Scientist: How does a binder grip a surface where acidic and basic side chains lie among hydrophobic ones? That is the problem posed by this largely helical site on a DUF86-containing protein from a mine drainage metagenome.

The target is: MTTESERDARRIDDMLDVLRDLREHLRIGWEAFSRDRDTQKIVAYDLMILGEAAGKLSKRTQKANPSIPWDDIVEYRNDLIHEYQRIDLEGTWDFVTQKLPALERRLRRARVAPTRPD

The starting nanobody is: QVQLVESGGGPVEAGGSLRLSCAASGRTSSIRAMAWFRQAPGKEREFLSVLNLRRDRTSIADSVKGRFTMSRDPAKITVYLQMNGLKPEDTAVYYCAASSDIFVLRNPFPDYYDDWGQGTQVTVSS

Predicted starting complex, target first:
Amino acid sequence: MTTESERDARRIDDMLDVLRDLREHLRIGWEAFSRDRDTQKIVAYDLMILGEAAGKLSKRTQKANPSIPWDDIVEYRNDLIHEYQRIDLEGTWDFVTQKLPALERRLRRARVAPTRPD
Amino acid sequence: QVQLVESGGGPVEAGGSLRLSCAASGRTSSIRAMAWFRQAPGKEREFLSVLNLRRDRTSIADSVKGRFTMSRDPAKITVYLQMNGLKPEDTAVYYCAASSDIFVLRNPFPDYYDDWGQGTQVTVSS
């Protein structure tokens, strides 16, 4: 049987994989990304996966890592369902190039020490 | 670079109302959300409200829900905080903040806000 801790670890790994994939997809640069609708769709799908994995994390793990905006990541997936064809290209680019490393570090920290006594 | 200027603070009697405004200038095209925080003496900055500019959606902290309302001017990058039923506990410096992050629909964490105003003092007398 898979424990809650093991399921949360897997979900965090899924999020980390998505972040790696996002970085890889945007290596083509802003000009190429802004013109390539197939890449834009793949990136939108990646952001939806990120939100789904965040939403399936236990509340215990989310509370132990309060510097990660779990609710906002989940809600962003919900917004993309309604507007997936008009993803925020500049915001996504800025996230991947400027903000992603901090989120990745916070997720890796959550991965190594998922729960601890208060 | 984004500049934020708050206005509308001042003294007010308990039970009264104030409307704060915050005007953004500079490189405003990168702004995804604008928020209100406050800081009472000796306390941490407290999140009050955020408006996501792309979705035109607001989130209000539970502590002020029902009394405070956030809105925007649709013609420019200006946001407002309408504060009703003011209490002495609302005495604080009120700060406007802006973020370029995509994860700022309900995000209460100061670290996610890139630009901050100088603040405007609200003083509620009993």

Colleague: It has to cover the hydrophobic parts while leaving the charges a partner or access to water. All structures here are computer models, and the binding effects are predicted by evaluating them, not measured. Numbering runs sequentially along each chain, with no antibody scheme.

Scientist: In the binder's CDR1, Arg32 lies against target Asp88 and forms a salt bridge with it. What does Arg32→Lys do?

Colleague: It is predicted to diminish binding, and no reliable bound arrangement emerges. Charge alone seems insufficient; lysine may lack the hydrogen-bonding geometry that suits this spot. The starting design remains the running best.

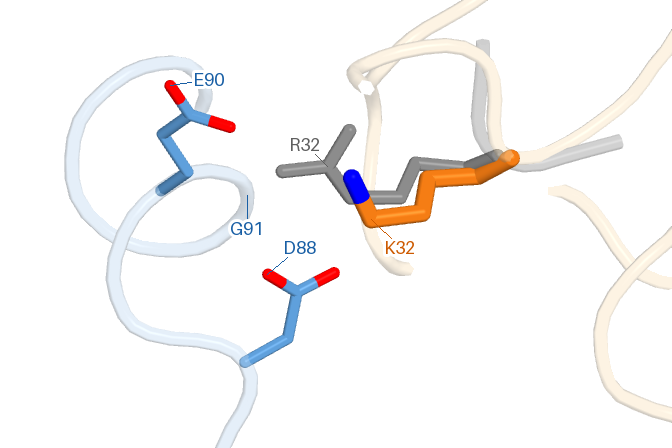
Arg32→Lys near target Asp88, with the old side chain gray, the new one orange and target residues blue. These views use one predicted model apiece and draw its polar contacts as dashes; the description keeps to bonds found in a majority of the models.

Scientist: Binder Val104, in CDR3, only grazes target Asp72. What about Val104→Tyr?

Colleague: The modelled interaction is about unchanged. Tyrosine rests against target Pro69 and hydrogen-bonds to target Arg106, but other contacts are traded in CDR2 and CDR3, perhaps cancelling the gain. Valine stays.

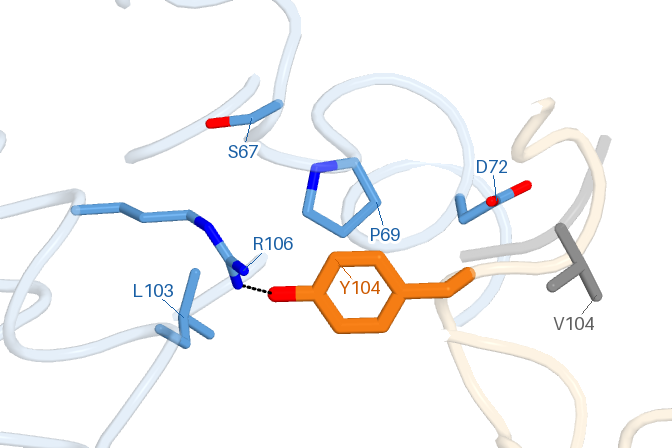
Val104→Tyr with target Pro69, Asp72 and Arg106, the old binder overlaid on the new pose.

Scientist: Further along CDR3, Phe109 sits against target Pro66. How does Phe109→His fare?

Colleague: It is predicted to be harmless, without improving on the running best. Histidine leans on target Ser67 instead, suggesting that this loop accepts either ring. Phenylalanine is kept.

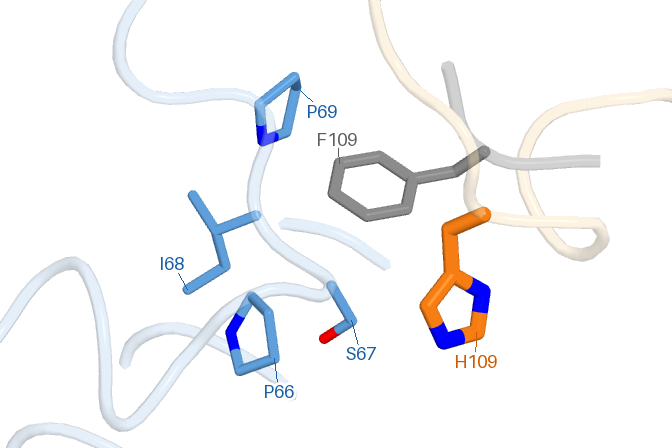
Phe109→His beside target Pro66 and Ser67.

Scientist: Next is Asp101→Gly in CDR3, where the aspartate has only marginal contact with target Lys99.

Colleague: The modelled interaction gets stronger, making this the running best. Glycine's backbone hydrogen-bonds to target Asp94, and binder Ile102 reaches target Leu47, though binder Tyr112 loses hydrogen bonds. Removing a negative charge near Asp94 probably lets the loop settle closer.

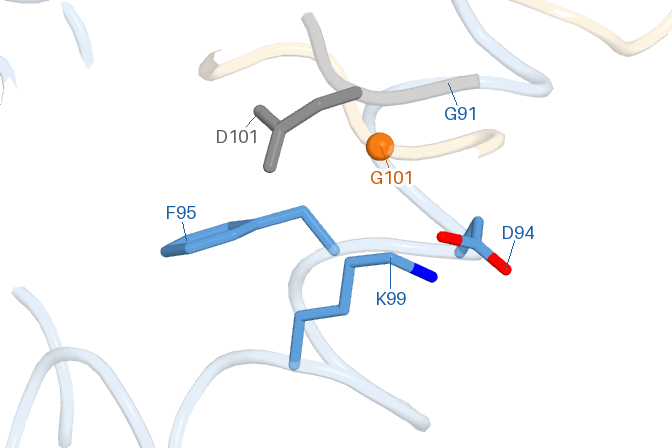
Asp101→Gly with target Asp94, Phe95 and Lys99.

Scientist: The binder's Ser99, also in CDR3, just brushes the target's Lys99. What happens with Ser99→Lys?

Colleague: It is predicted to be severely damaging, with no dependable pose. A long side chain may not fit here, and a positive charge beside the target's lysine could make matters worse. Serine stays.

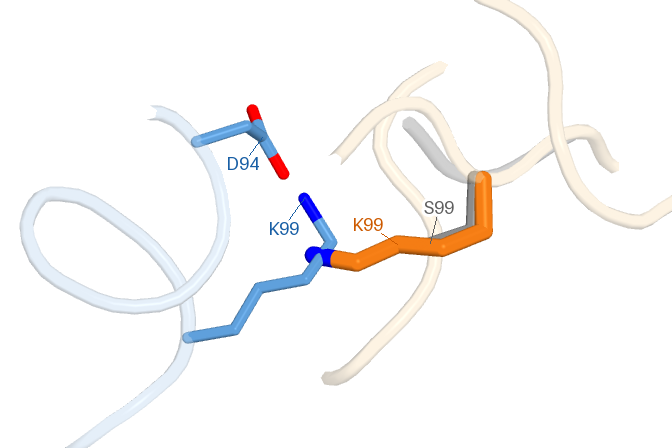
Binder Ser99→Lys near target Asp94 and Lys99, with the variant placed on the earlier design's pose.

Scientist: In CDR2, binder Arg55 now forms salt bridges with target Glu75 and Asp79. What about Arg55→Tyr?

Colleague: That is predicted to boost binding, and it becomes the running best. The ring lies against target Tyr76 and Asp79, while binder Arg54 gains a hydrogen bond to the backbone of target Arg86. Exposed salt bridges compete with water, so covering this helix with a ring may be worth more.

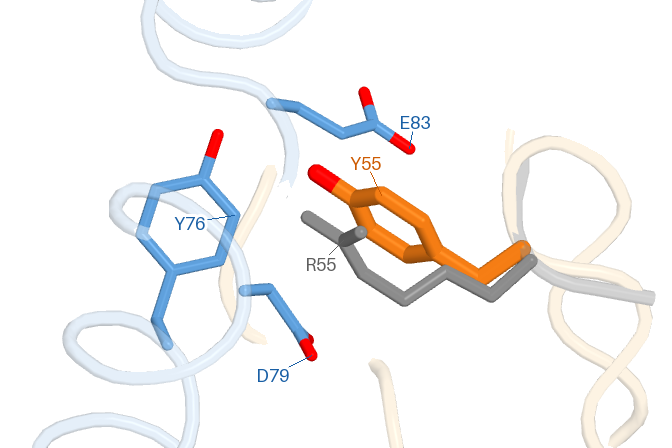
Arg55→Tyr with target Tyr76, Asp79 and Glu83, the old binder overlaid on the new pose.

Scientist: Back in CDR3, Ser100 rests against target Asp94. How does Ser100→Glu turn out?

Colleague: The modelled interaction gets weaker, so it is dropped. Glutamate puts its carboxylate close to Asp94, and the like charges probably repel.

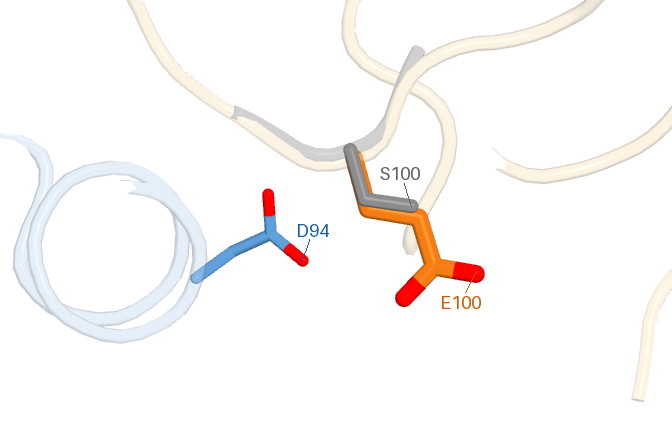
Ser100→Glu beside target Asp94.

Scientist: What about Val104→Lys, at the binder valine that skims target Asp72?

Colleague: It is predicted to be very harmful, leaving no trustworthy pose, so valine remains. Bulk alone is an unlikely cause, since tyrosine is tolerated. That tyrosine reaches target Arg106, so lysine might meet repulsion there despite the nearby aspartate.

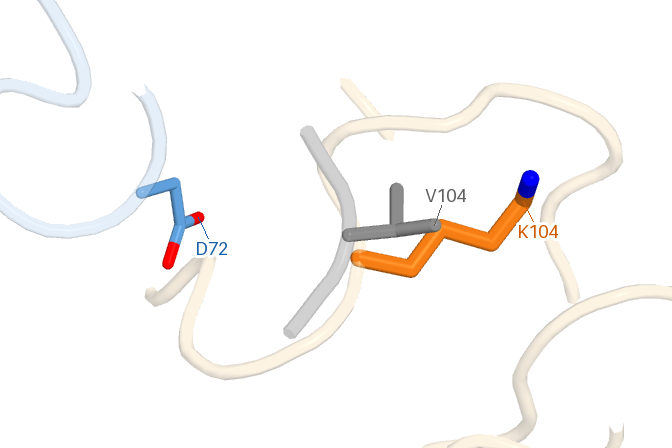
Val104→Lys near target Asp72.

Scientist: Binder Leu105 in CDR3 contacts target Glu75, and its backbone hydrogen-bonds to target Asp72. What does Leu105→Pro do?

Colleague: The replacement is predicted to be advantageous and joins the running best. The pose shifts, setting proline against target Ser67 and Pro69. Binder Asn52 now hydrogen-bonds to Asp72, and binder Arg54 gains contact with target Tyr76 and a salt bridge to Asp79, while binder Arg32 loses some contacts. Proline may stiffen the loop in a useful shape, though the benefit could lie anywhere in this rearrangement.

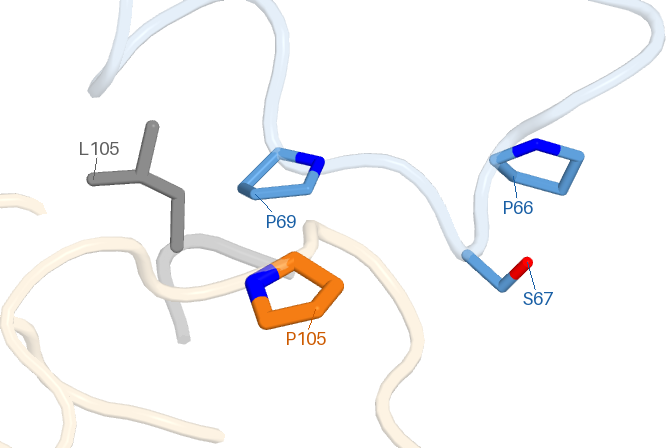
Leu105→Pro with target Pro66, Ser67 and Pro69, the old binder overlaid on the new pose.

Scientist: Binder Phe103, in CDR3, nestles among target Pro69, Asp72, Ile73, Tyr76 and Phe95. What follows from Phe103→Val?

Colleague: The modelled interaction gets far weaker, and no convincing complex forms. Valine is hydrophobic too, but probably too short to fill the space between those residues. Phenylalanine stays.

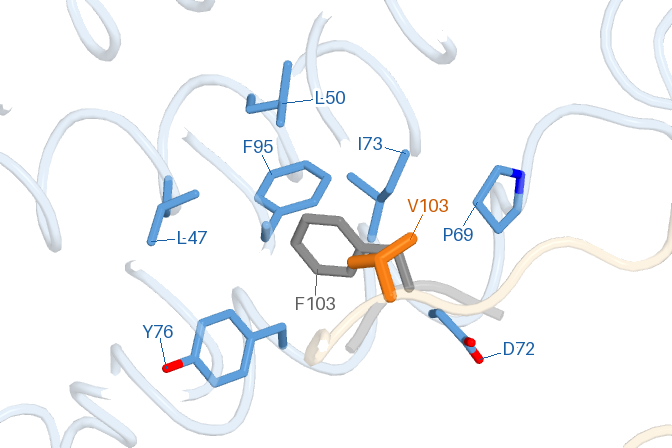
Phe103→Val among target Pro69, Ile73, Tyr76 and Phe95.

Scientist: In the running best, binder Phe109 only lightly touches target Ser67 and Arg106. And Phe109→Tyr?

Colleague: It is predicted to be tolerated, with no clear gain, and is not adopted. Tyrosine sits more firmly against both residues, and binder Tyr112 adds a backbone hydrogen bond to target Lys99. As with histidine, the identity of this ring seems to matter little.

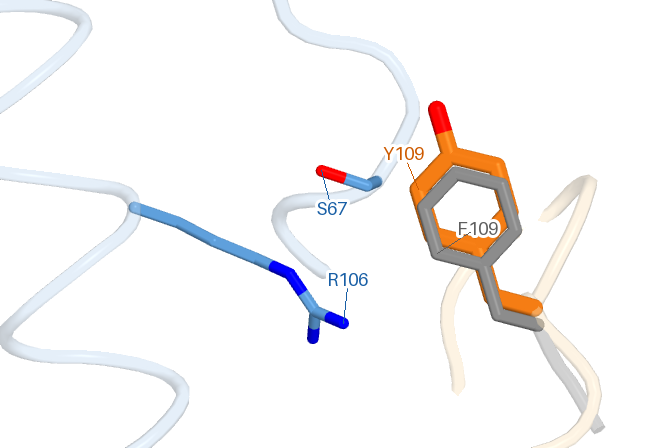
Phe109→Tyr with target Ser67 and Arg106.

Scientist: Binder Asn107, in CDR3, makes glancing contact with target Pro66 and Ser67. What about Asn107→Ser?

Colleague: Predicted binding stays about level, so the running best stands. Serine just reaches Pro66. Binder Ser100 and Ile102 gain contacts while binder Arg54 loses a hydrogen bond. The side chain at 107 appears to contribute little.

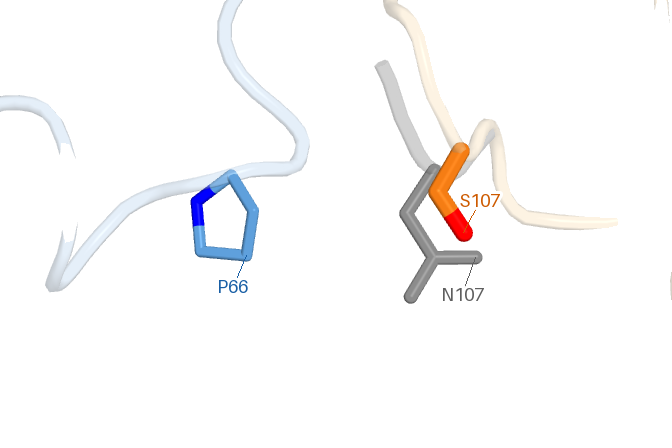
Asn107→Ser near target Pro66.

Scientist: How does Ser99→Gln do, at the binder serine lying at the fringe of target Lys99?

Colleague: It is predicted to diminish binding and is discarded. Glutamine still hardly meets that lysine, and binder Ser100 and Ile102 even gain contacts, so the contacts don't explain the loss. Together with the lysine replacement, it suggests a preference for a small residue.

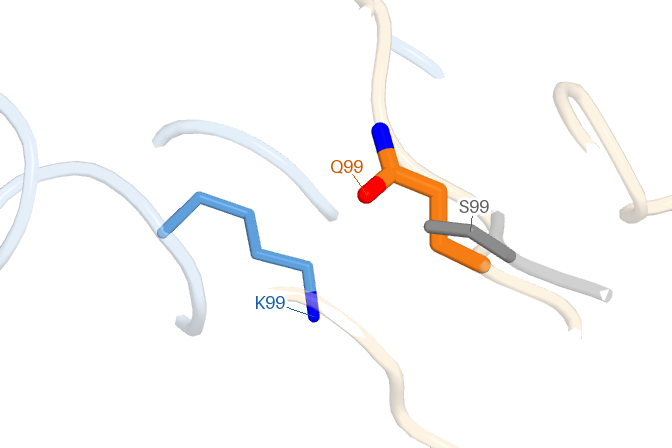
Binder Ser99→Gln near target Lys99.

Scientist: Binder Ser100 now hydrogen-bonds to target Asp94. What is the effect of Ser100→Pro?

Colleague: It is predicted to be harmful, so serine is retained. Proline presses against target Asp94 and Lys99 but cannot donate a hydrogen bond. Like glutamate, it removes a small hydroxyl-bearing side chain that probably suits this charged pair.

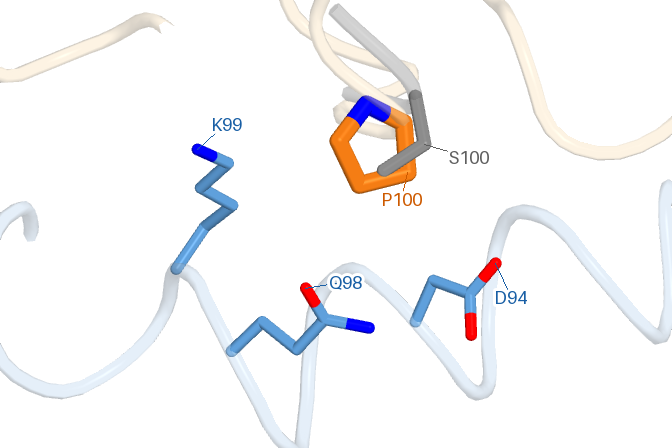
Ser100→Pro with target Asp94, Gln98 and Lys99.

Scientist: This design combines Arg32→His, Gly101→Tyr and Asn107→Gly. Beforehand, binder Arg32 has a salt bridge to target Asp88, Gly101 grazes target Asp94 and Lys99, and Asn107 brushes target Pro66 and Ser67. What happens?

Colleague: Together they are predicted to be helpful, and all three enter the running best. His32 hydrogen-bonds to Asp88, Tyr101 lies against Lys99, and Gly107 has no lasting target contact. Binder Ser100 switches its hydrogen bond from Asp94 to Lys99, and binder Phe109 settles against Pro66 and Ser67. Binder Asp114 loses its salt bridge to Lys99, and binder Tyr55 a hydrogen bond to target Asp79. The new ring may usefully cover the lysine's hydrocarbon stem, but no single replacement can be credited.

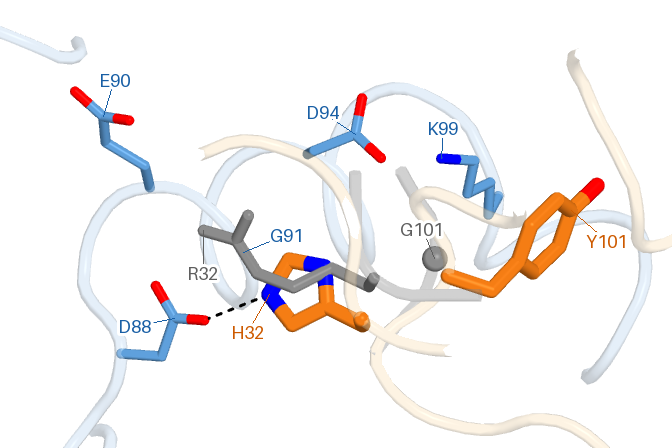
Arg32→His and Gly101→Tyr with target Asp88, Asp94 and Lys99.

Scientist: Binder Phe103 is still surrounded by target Pro69, Asp72, Ile73, Tyr76 and Phe95. What about Phe103→Thr?

Colleague: Predicted binding falls sharply, with no credible pose, and the replacement is rejected. Threonine is about valine's size and more polar, so it probably leaves the same hydrophobic space unfilled.

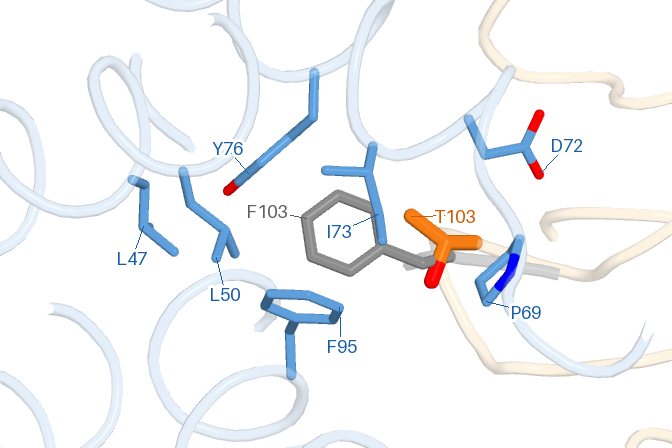
Phe103→Thr among target Pro69, Ile73, Tyr76 and Phe95.

Scientist: Which design is best overall?

Colleague: The one carrying Arg32→His, Arg55→Tyr, Asp101→Tyr by way of glycine, Leu105→Pro and Asn107→Gly. Its modelled interaction is far stronger than the starting design's, and its interface is predicted with confidence.

Its sequence is: QVQLVESGGGPVEAGGSLRLSCAASGRTSSIHAMAWFRQAPGKEREFLSVLNLRYDRTSIADSVKGRFTMSRDPAKITVYLQMNGLKPEDTAVYYCAASSYIFVPRGPFPDYYDDWGQGTQVTVSS

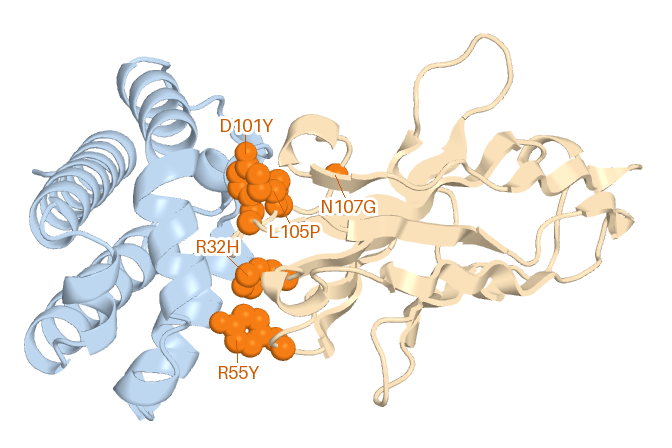
The whole final complex, with the target pale blue, the binder pale orange and side chains that differ from the start as orange spheres.

Scientist: So what does this target want from a binder?

Colleague: The predictions favor a hydrophobic core supplied by CDR3: a large ring at binder 103 among target Pro69, Ile73, Tyr76 and Phe95, with binder Ile102 alongside and proline at 105 against the target's Ser67 and Pro69.

Around that core, they favor tyrosine over arginine at binder 55, covering the helix at target Glu75 to Asp79. The best model pairs that helix's acids with binder Asn52, Arg54 and Arg57, and target Asp71 with binder Arg106, though none of those binder residues is varied. Near target Asp94 and Lys99, serines are preferred at binder 99 and 100, with an uncharged residue at 101. Target Asp88 accepts arginine at binder 32, or histidine in the combined design, while binder 107 and 109 look permissive.

The predictions argue against shrinking binder Phe103, lengthening Ser99, putting proline at 100, placing acids at 100 or 101, and introducing lysine at 32, 99 or 104, even where a target acid lies close by.